# Mutating a minibinder against a UPF0225 protein

The binder covered a surface made of short helical stretches, the loop following one of them, and the edge of a nearby strand region. This surface belongs to UPF0225 protein CTY14_00040 from Nitrosomonadales, and the sequence used may represent a single domain.

Target sequence: MSECPCGSGNAYQACCEQYHLGIAAPNAEALMRSRYSAYVLKLEAYLLTTWHPDTRPADLNLNQDPIKWLGLQVKKYKKIDENHAVVEFVARYKHADNLSGRAERLHETSQFERIHANWYYLNGDHQ

Starting minibinder, 92 residues: DREVDRELRRFVRRLKRLQGLSEQEEEQLRKQFRYAARYMPERDRRRFVRLLLRGDFREARRIVRENGLNFILLRFLEDMYPEAVEELRREQ

Predicted structure:
Amino acid sequence: MSECPCGSGNAYQACCEQYHLGIAAPNAEALMRSRYSAYVLKLEAYLLTTWHPDTRPADLNLNQDPIKWLGLQVKKYKKIDENHAVVEFVARYKHADNLSGRAERLHETSQFERIHANWYYLNGDHQ
Amino acid sequence: DREVDRELRRFVRRLKRLQGLSEQEEEQLRKQFRYAARYMPERDRRRFVRLLLRGDFREARRIVRENGLNFILLRFLEDMYPEAVEELRREQ
Repeated sequence: MSECPCGSGNAYQACCEQYHLGIAAPNAEALMRSRYSAYVLKLEAYLLTTWHPDTRPADLNLNQDPIKWLGLQVKKYKKIDENHAVVEFVARYKHADNLSGRAERLHETSQFERIHANWYYLNGDHQ
Repeated sequence: DREVDRELRRFVRRLKRLQGLSEQEEEQLRKQFRYAARYMPERDRRRFVRLLLRGDFREARRIVRENGLNFILLRFLEDMYPEAVEELRREQ
């Protein structure tokens, strides 16, 4: 039994696991948190499943140059309208081959679109 | 119960064959569909799996929604594996 990687404070089984098992996330923030958890857990299929069809890559190769994720902080969530939202977050990480170095930051504002009641990750702007 | 599990394995194995999925992808799909099925009464579980085997994802989604779930995987399979889903329909 372990805490969810997304930093919600809930157990994984009571938080992101349901989404990883196929239940649609109810809003863009929940989706973003579940996608962060999927990066931590190397759940490539989930990331592709929740990627907007127009921007979805063919594969992600998550095992290449492994990343150790150190935490997530959601900074801002804004629902622009019924079908569009943005989430600003900071994730910290280290490369597996340099764990003694300083943590690095990924600061992104991600855009999400809702299609037929389901939210998808569209793209992100790095800050 | 045992019949539903057997038919779910059959469904996912057909997808694996049609799409060339790995054993890991097959196992993950099996977990996902079994998870959705556990929230349904036995009658609906049996109908759900039969619809999956026939490629009738429209009606399969309807059963899932009637049981209070929003299950994204059926749309994903139609988007990513459209030829495999169509082949399931043709086998009827």

All structures and binding outcomes here were computed, and none came from an experiment.

Initially, binder Q32 and Y35 in helix 2 lay against the target between Q18 and I23. Binder residues 69 to 72, running from a loop into helix 5, followed target G22 to A24 and made backbone hydrogen bonds there. Helix 5 continued past target T49 toward R56. Each trial modified the current lead, the best design up to that point, beginning with this one.

## Trial 1: Y35F

Binder Y35 rested against target Q18, L21 and I23. The Y35F variant was predicted to bind less tightly than the current lead and was dropped. Phenylalanine kept L21 and I23 but lost Q18, and binder I72 lost its packing with target G22. The hydroxyl probably helped the ring reach polar Q18, although no hydrogen bond was evident.

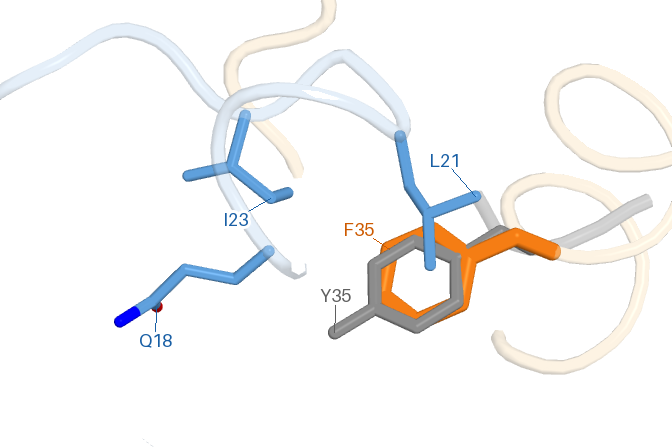
Y35F with target Q18, L21 and I23, showing the old side chain in gray, the new one in orange and target residues in blue. The close-ups each come from a single predicted structure, whose polar contacts are dashed; the description keeps to bonds found in a majority of the models.

## Trial 2: Y35M

Next, the tyrosine spanning target Q18, L21 and I23 became a flexible methionine. With Y35M, predicted binding appeared diminished, so tyrosine stayed. Again the hydrophobic L21 and I23 contacts survived while Q18 was lost, suggesting that a purely nonpolar side chain did only part of the job.

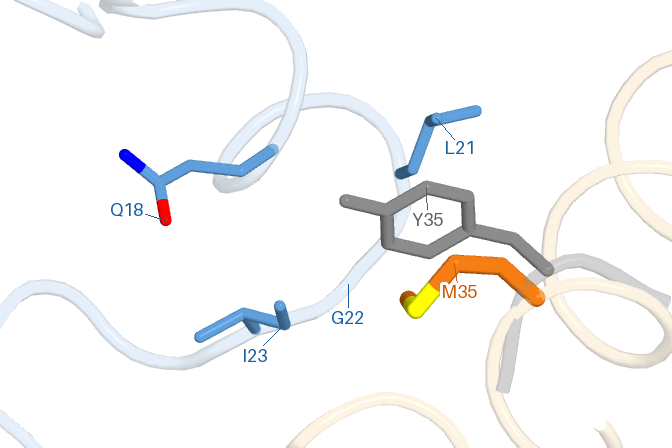
Y35M beside target Q18, L21, G22 and I23.

## Trial 3: F71T

Binder F71, in the loop before helix 5, lay against target G22. Compared with the current lead, F71T produced far looser predicted binding and was discarded. The variant could not be placed reliably on the target. Glycine leaves its backbone exposed, and a small, branched threonine presumably could not cover it as a flat ring did.

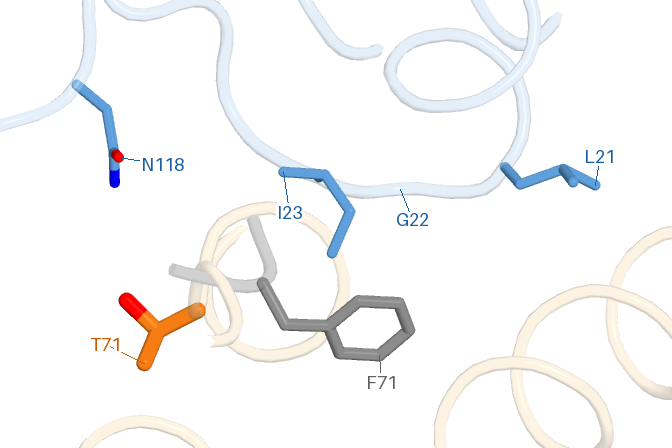
The F71T variant superposed on the earlier pose, with target L21, G22, I23 and N118.

## Trial 4: N70M and F76N

Binder N70 lay against target A24, bonded with it backbone to backbone, and also hydrogen-bonded to target N118. Binder F76, in helix 5, touched target T49 and R56. The double variant was expected to bind much less tightly, leaving the lead unchanged. No dependable binding arrangement emerged. Losing either the polar amide or the aromatic packing could have been responsible.

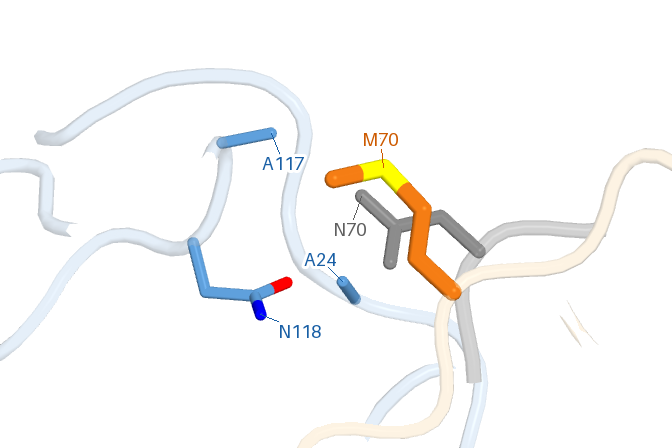
N70M near target A24, A117 and N118.

## Trial 5: F71Y and M80E

Binder F71 covered target G22, while M80 in helix 5 leaned against target R56. With both mutations present, computed binding appeared greatly diminished, and neither was kept. Y71 made no consistent contact, and E80 only grazed R56. The opposite charges yielded no salt bridge, but the loss could not be assigned to either mutation alone.

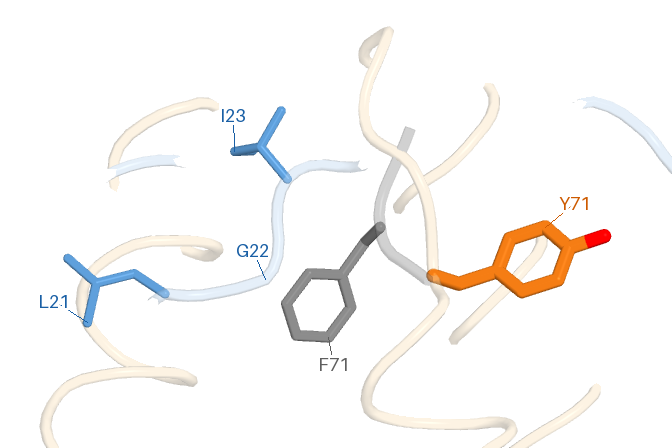
F71Y beside target L21, G22 and I23.

## Trial 6: F71H and I72M

Binder F71 and I72 both touched target G22. I72 also made a backbone hydrogen bond to it and contacted target T49, N118 and Y120. Relative to the current lead, the pair produced much looser predicted binding and was set aside. Its placement was uncertain. A more polar ring and a more flexible neighbor may together have unsettled this central segment.

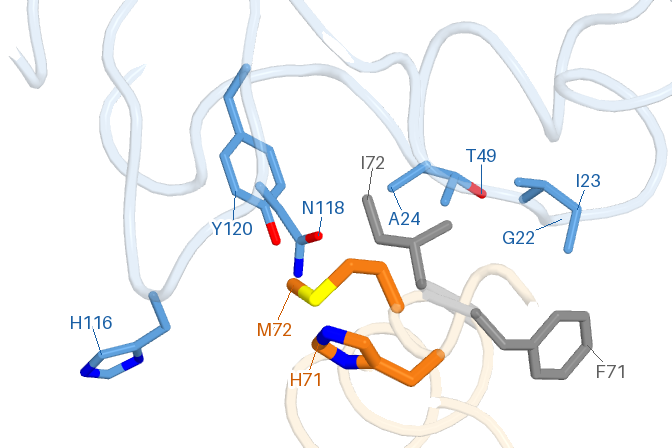
I72M and F71H superposed on the earlier pose, with target G22, I23, A24, T49, H116, N118 and Y120.

## Trial 7: F71Y and F76L

This trial changed binder F71, over target G22, and F76, against target T49 and R56. The variant was predicted to bind far less tightly, so both phenylalanines stayed. The modelling found no trustworthy pose. Both combinations containing F71Y had now fared badly, which cast suspicion on its hydroxyl, though it was never tested alone.

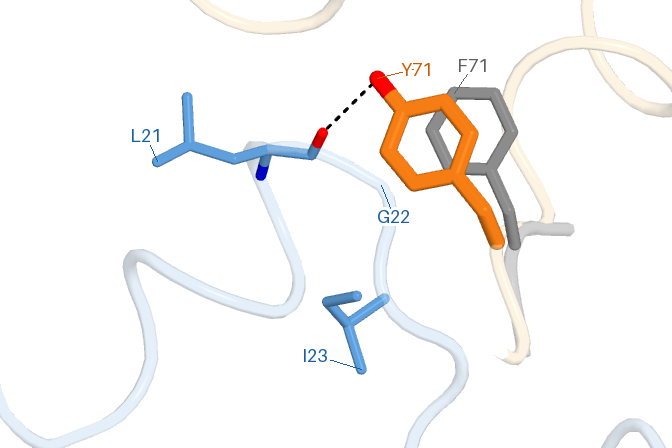
F71Y with target L21, G22 and I23.

## Trial 8: Y39R

Binder Y39, in helix 2, had no persistent contact with the target. In the presence of Y39R, predicted binding appeared enhanced, and this variant became the current lead. Arginine made no lasting contact either, so the interface did not explain the gain. An effect on the binder's own helix or surface charge was possible.

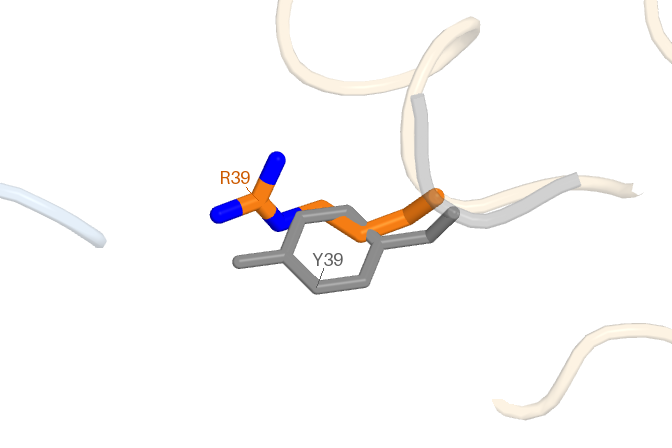
Y39R, with no target residue near enough to be drawn.

## Trial 9: A36V and R65E

Neither binder A36 in helix 2 nor R65 in helix 4 regularly touched the target. Together, A36V and R65E produced tighter computed binding than the current lead, and both were carried forward. V36 just brushed target I23, while E65 stayed clear. Valine may have added a little hydrophobic contact, but the charge reversal could equally have mattered.

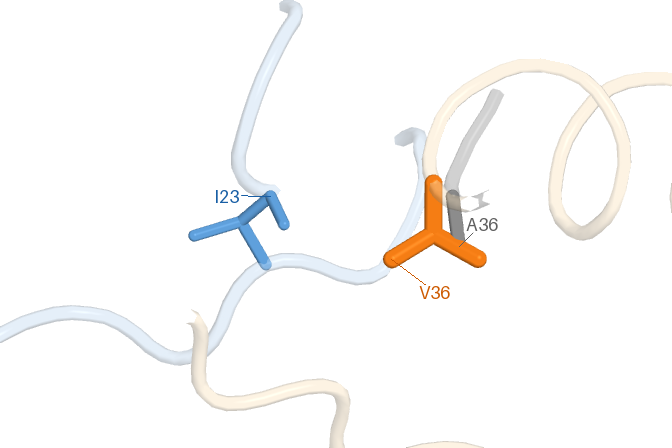
A36V next to target I23.

## Trial 10: Q28E

Binder Q28, in helix 2, lightly touched target H20 and L21. The Q28E variant was expected to bind less tightly and was not retained. Glutamate lost those contacts, and a hydrogen bond that binder N70 made to the target A117 backbone in the current lead also disappeared. A neutral amide probably suited this edge better than a negative charge.

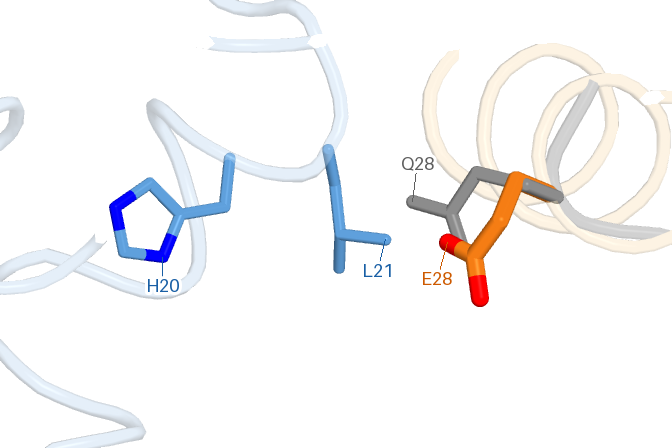
Q28E near target H20 and L21.

## Trial 11: Y35S

Binder Y35, still against target Q18, L21 and I23, was shortened to serine. With Y35S, modelled binding appeared sharply diminished, and the lead stood. Serine reached only L21. Binder R39 now touched target I23, evidently without compensating. Taken with phenylalanine and methionine, this suggested that the position needed both bulk and a far-reaching polar tip.

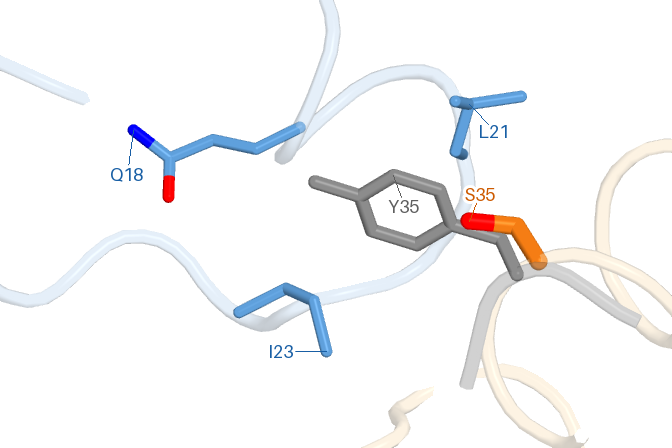
Y35S with target Q18, L21 and I23.

## Trial 12: L73R

Binder L73, in helix 5, made only glancing contact with target T49. Against the current lead, L73R produced far looser predicted binding and was discarded. The complex had no reliable pose. A likely difficulty was accommodating a charged group, which favors water, beside the uncharged target A45, Y46 and T49.

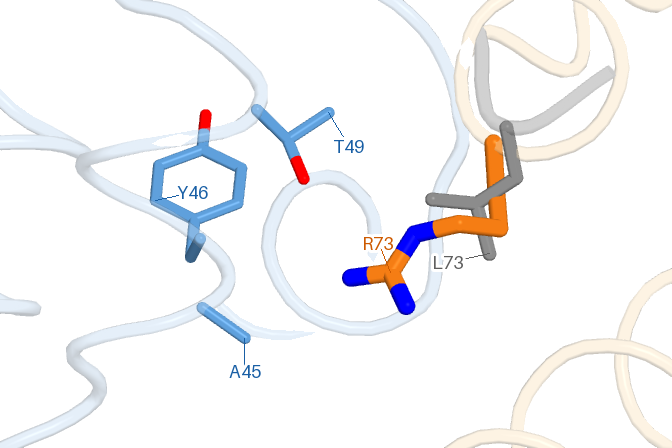
L73R near target A45, Y46 and T49.

## Trial 13: F76Q

In the current lead, binder F76 lay against target L48, T49 and R56. The F76Q variant was predicted to bind much less tightly and was dropped. Glutamine touched T49 and hydrogen-bonded to its backbone, but lost L48 and R56.

Elsewhere, binder L69, I72 and M80 gained packing with target I23, A24 and T49, respectively. However, I72 lost its packing with target G22 and T49, and binder N70 lost its bond to target A117. The new hydrogen bond apparently could not replace a broad ring that helped seat the helix.

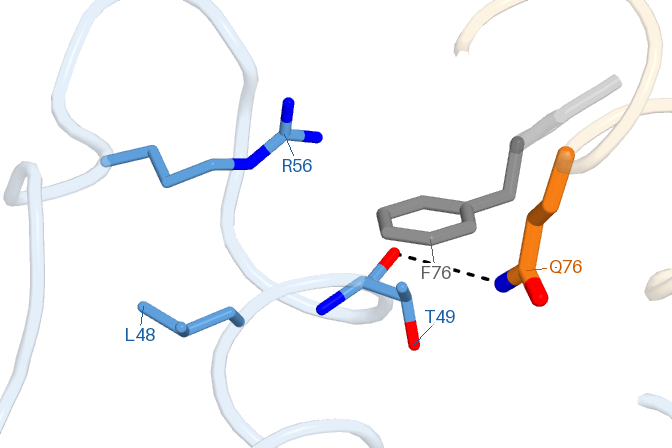
F76Q with target L48, T49 and R56.

## Trial 14: L69I

Binder L69, in the loop, by now only skimmed target I23. With L69I, computed binding appeared greatly diminished, so leucine stayed. Isoleucine skimmed I23 too, leaving the result unexplained by contacts. Branching nearer the backbone might have strained the loop.

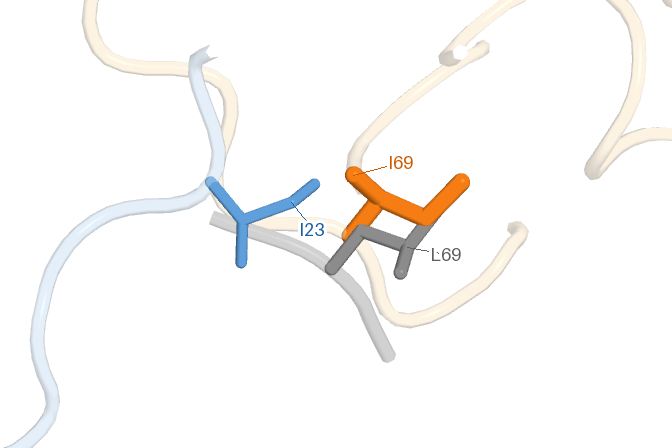
L69I beside target I23.

## Trial 15: L73Y

Binder L73, still only marginally touching target T49, became tyrosine. Compared with the current lead, L73Y produced tighter predicted binding and was carried forward. Y73 hydrogen-bonded to the target H20 backbone and nestled against H20, L21, G22, Y46 and T49.

Binder I72 exchanged target N118 and Y120 for A24 and Y46. Binder R75 gained a hydrogen bond to target Y120, while N70 lost its bond to target A117. The neutral ring probably filled space that leucine had left empty, bridging two target segments without arginine's charge.

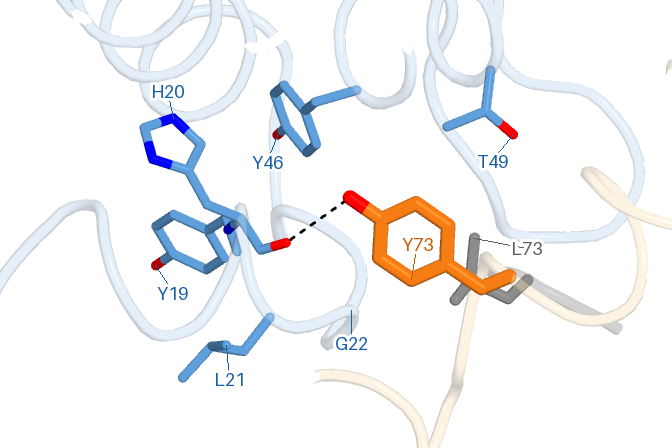
L73Y among target Y19, H20, L21, G22, Y46 and T49.

## Trial 16: I72S and M80L

Binder I72 shared a backbone hydrogen bond with target G22 and fitted against G22, A24, Y46 and T49. Binder M80 grazed target L48, R56 and A58. The double variant was expected to bind far less tightly and was set aside. S72 kept only the backbone bond, and L80 made no consistent contact. Binder Y73 lost its bond to target H20 and its packing with L21 and G22. Removing isoleucine's bulk was a plausible cause, though M80L may have contributed.

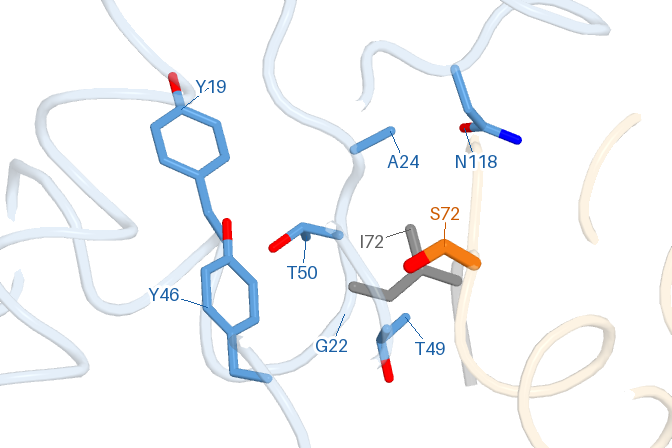
I72S with target Y19, G22, A24, Y46, T49, T50 and N118.

## Trial 17: Y73W

Binder Y73 hydrogen-bonded to the target H20 backbone and touched H20, L21, G22, Y46 and T49. With Y73W, predicted binding appeared essentially unaffected, and tyrosine was retained. Tryptophan hydrogen-bonded to the target H20 and L21 backbones and lay against A45, Y46 and T49.

Binder N70 regained its bond to target A117, and M80 settled against target L48. Meanwhile, binder I72 lost target T49, and binder D79 lost its salt bridge with target R56. These gains and losses seemed to balance.

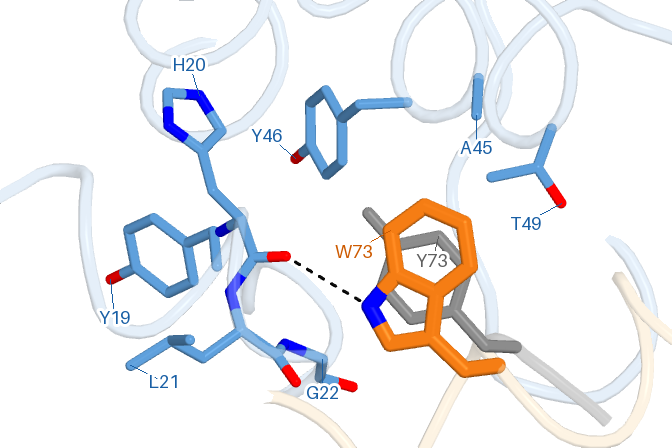
Y73W among target Y19, H20, L21, G22, A45, Y46 and T49.

## What this target wants from a binder

The best design came from trial 15 and carried A36V, Y39R, R65E and L73Y. It had a confidently modelled interface and was predicted to bind far more tightly than the starting design.

Final sequence: DREVDRELRRFVRRLKRLQGLSEQEEEQLRKQFRYVARRMPERDRRRFVRLLLRGDFREARRIVEENGLNFIYLRFLEDMYPEAVEELRREQ

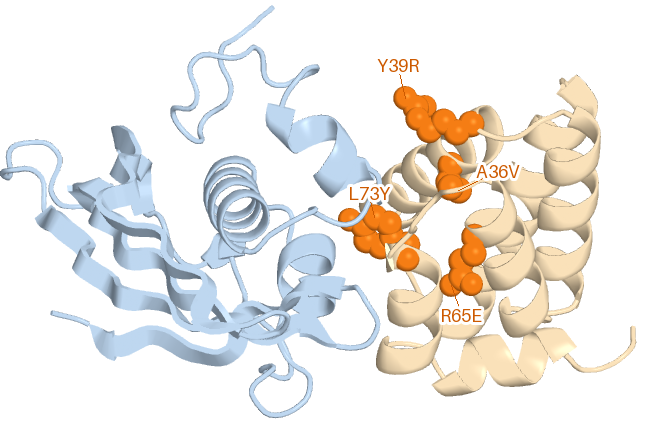
The final complex, with the target pale blue, the binder pale orange and side chains differing from the start as orange spheres.

The predictions favored a binder that followed target G22 to A24 with backbone hydrogen bonds from N70 and I72, supported by substantial side chains. That meant phenylalanine at binder 71 over target G22, and hydrophobic isoleucine at 72, although the latter was changed only in combination. Binder 73 favored an aromatic hydrogen-bond donor, tyrosine or tryptophan, between target H20 and the helix bearing Y46 and T49. Phenylalanine at 76 covered that same helix, while tyrosine at 35 spanned target Q18, L21 and I23.

Polar contacts bordered this core: binder Q32 with the target H20 backbone, N70 with N118, R75 with Y120, and D79 with R56. None was tested individually. Binder R39 and the V36 and E65 pair were also favored, despite little direct contact.

The predictions argued against replacing the rings at binder 35, 71 or 76 with smaller polar side chains, and against removing the hydroxyl at 35. They also disfavored arginine at 73, glutamate at 28 and even the conservative switch to isoleucine at 69.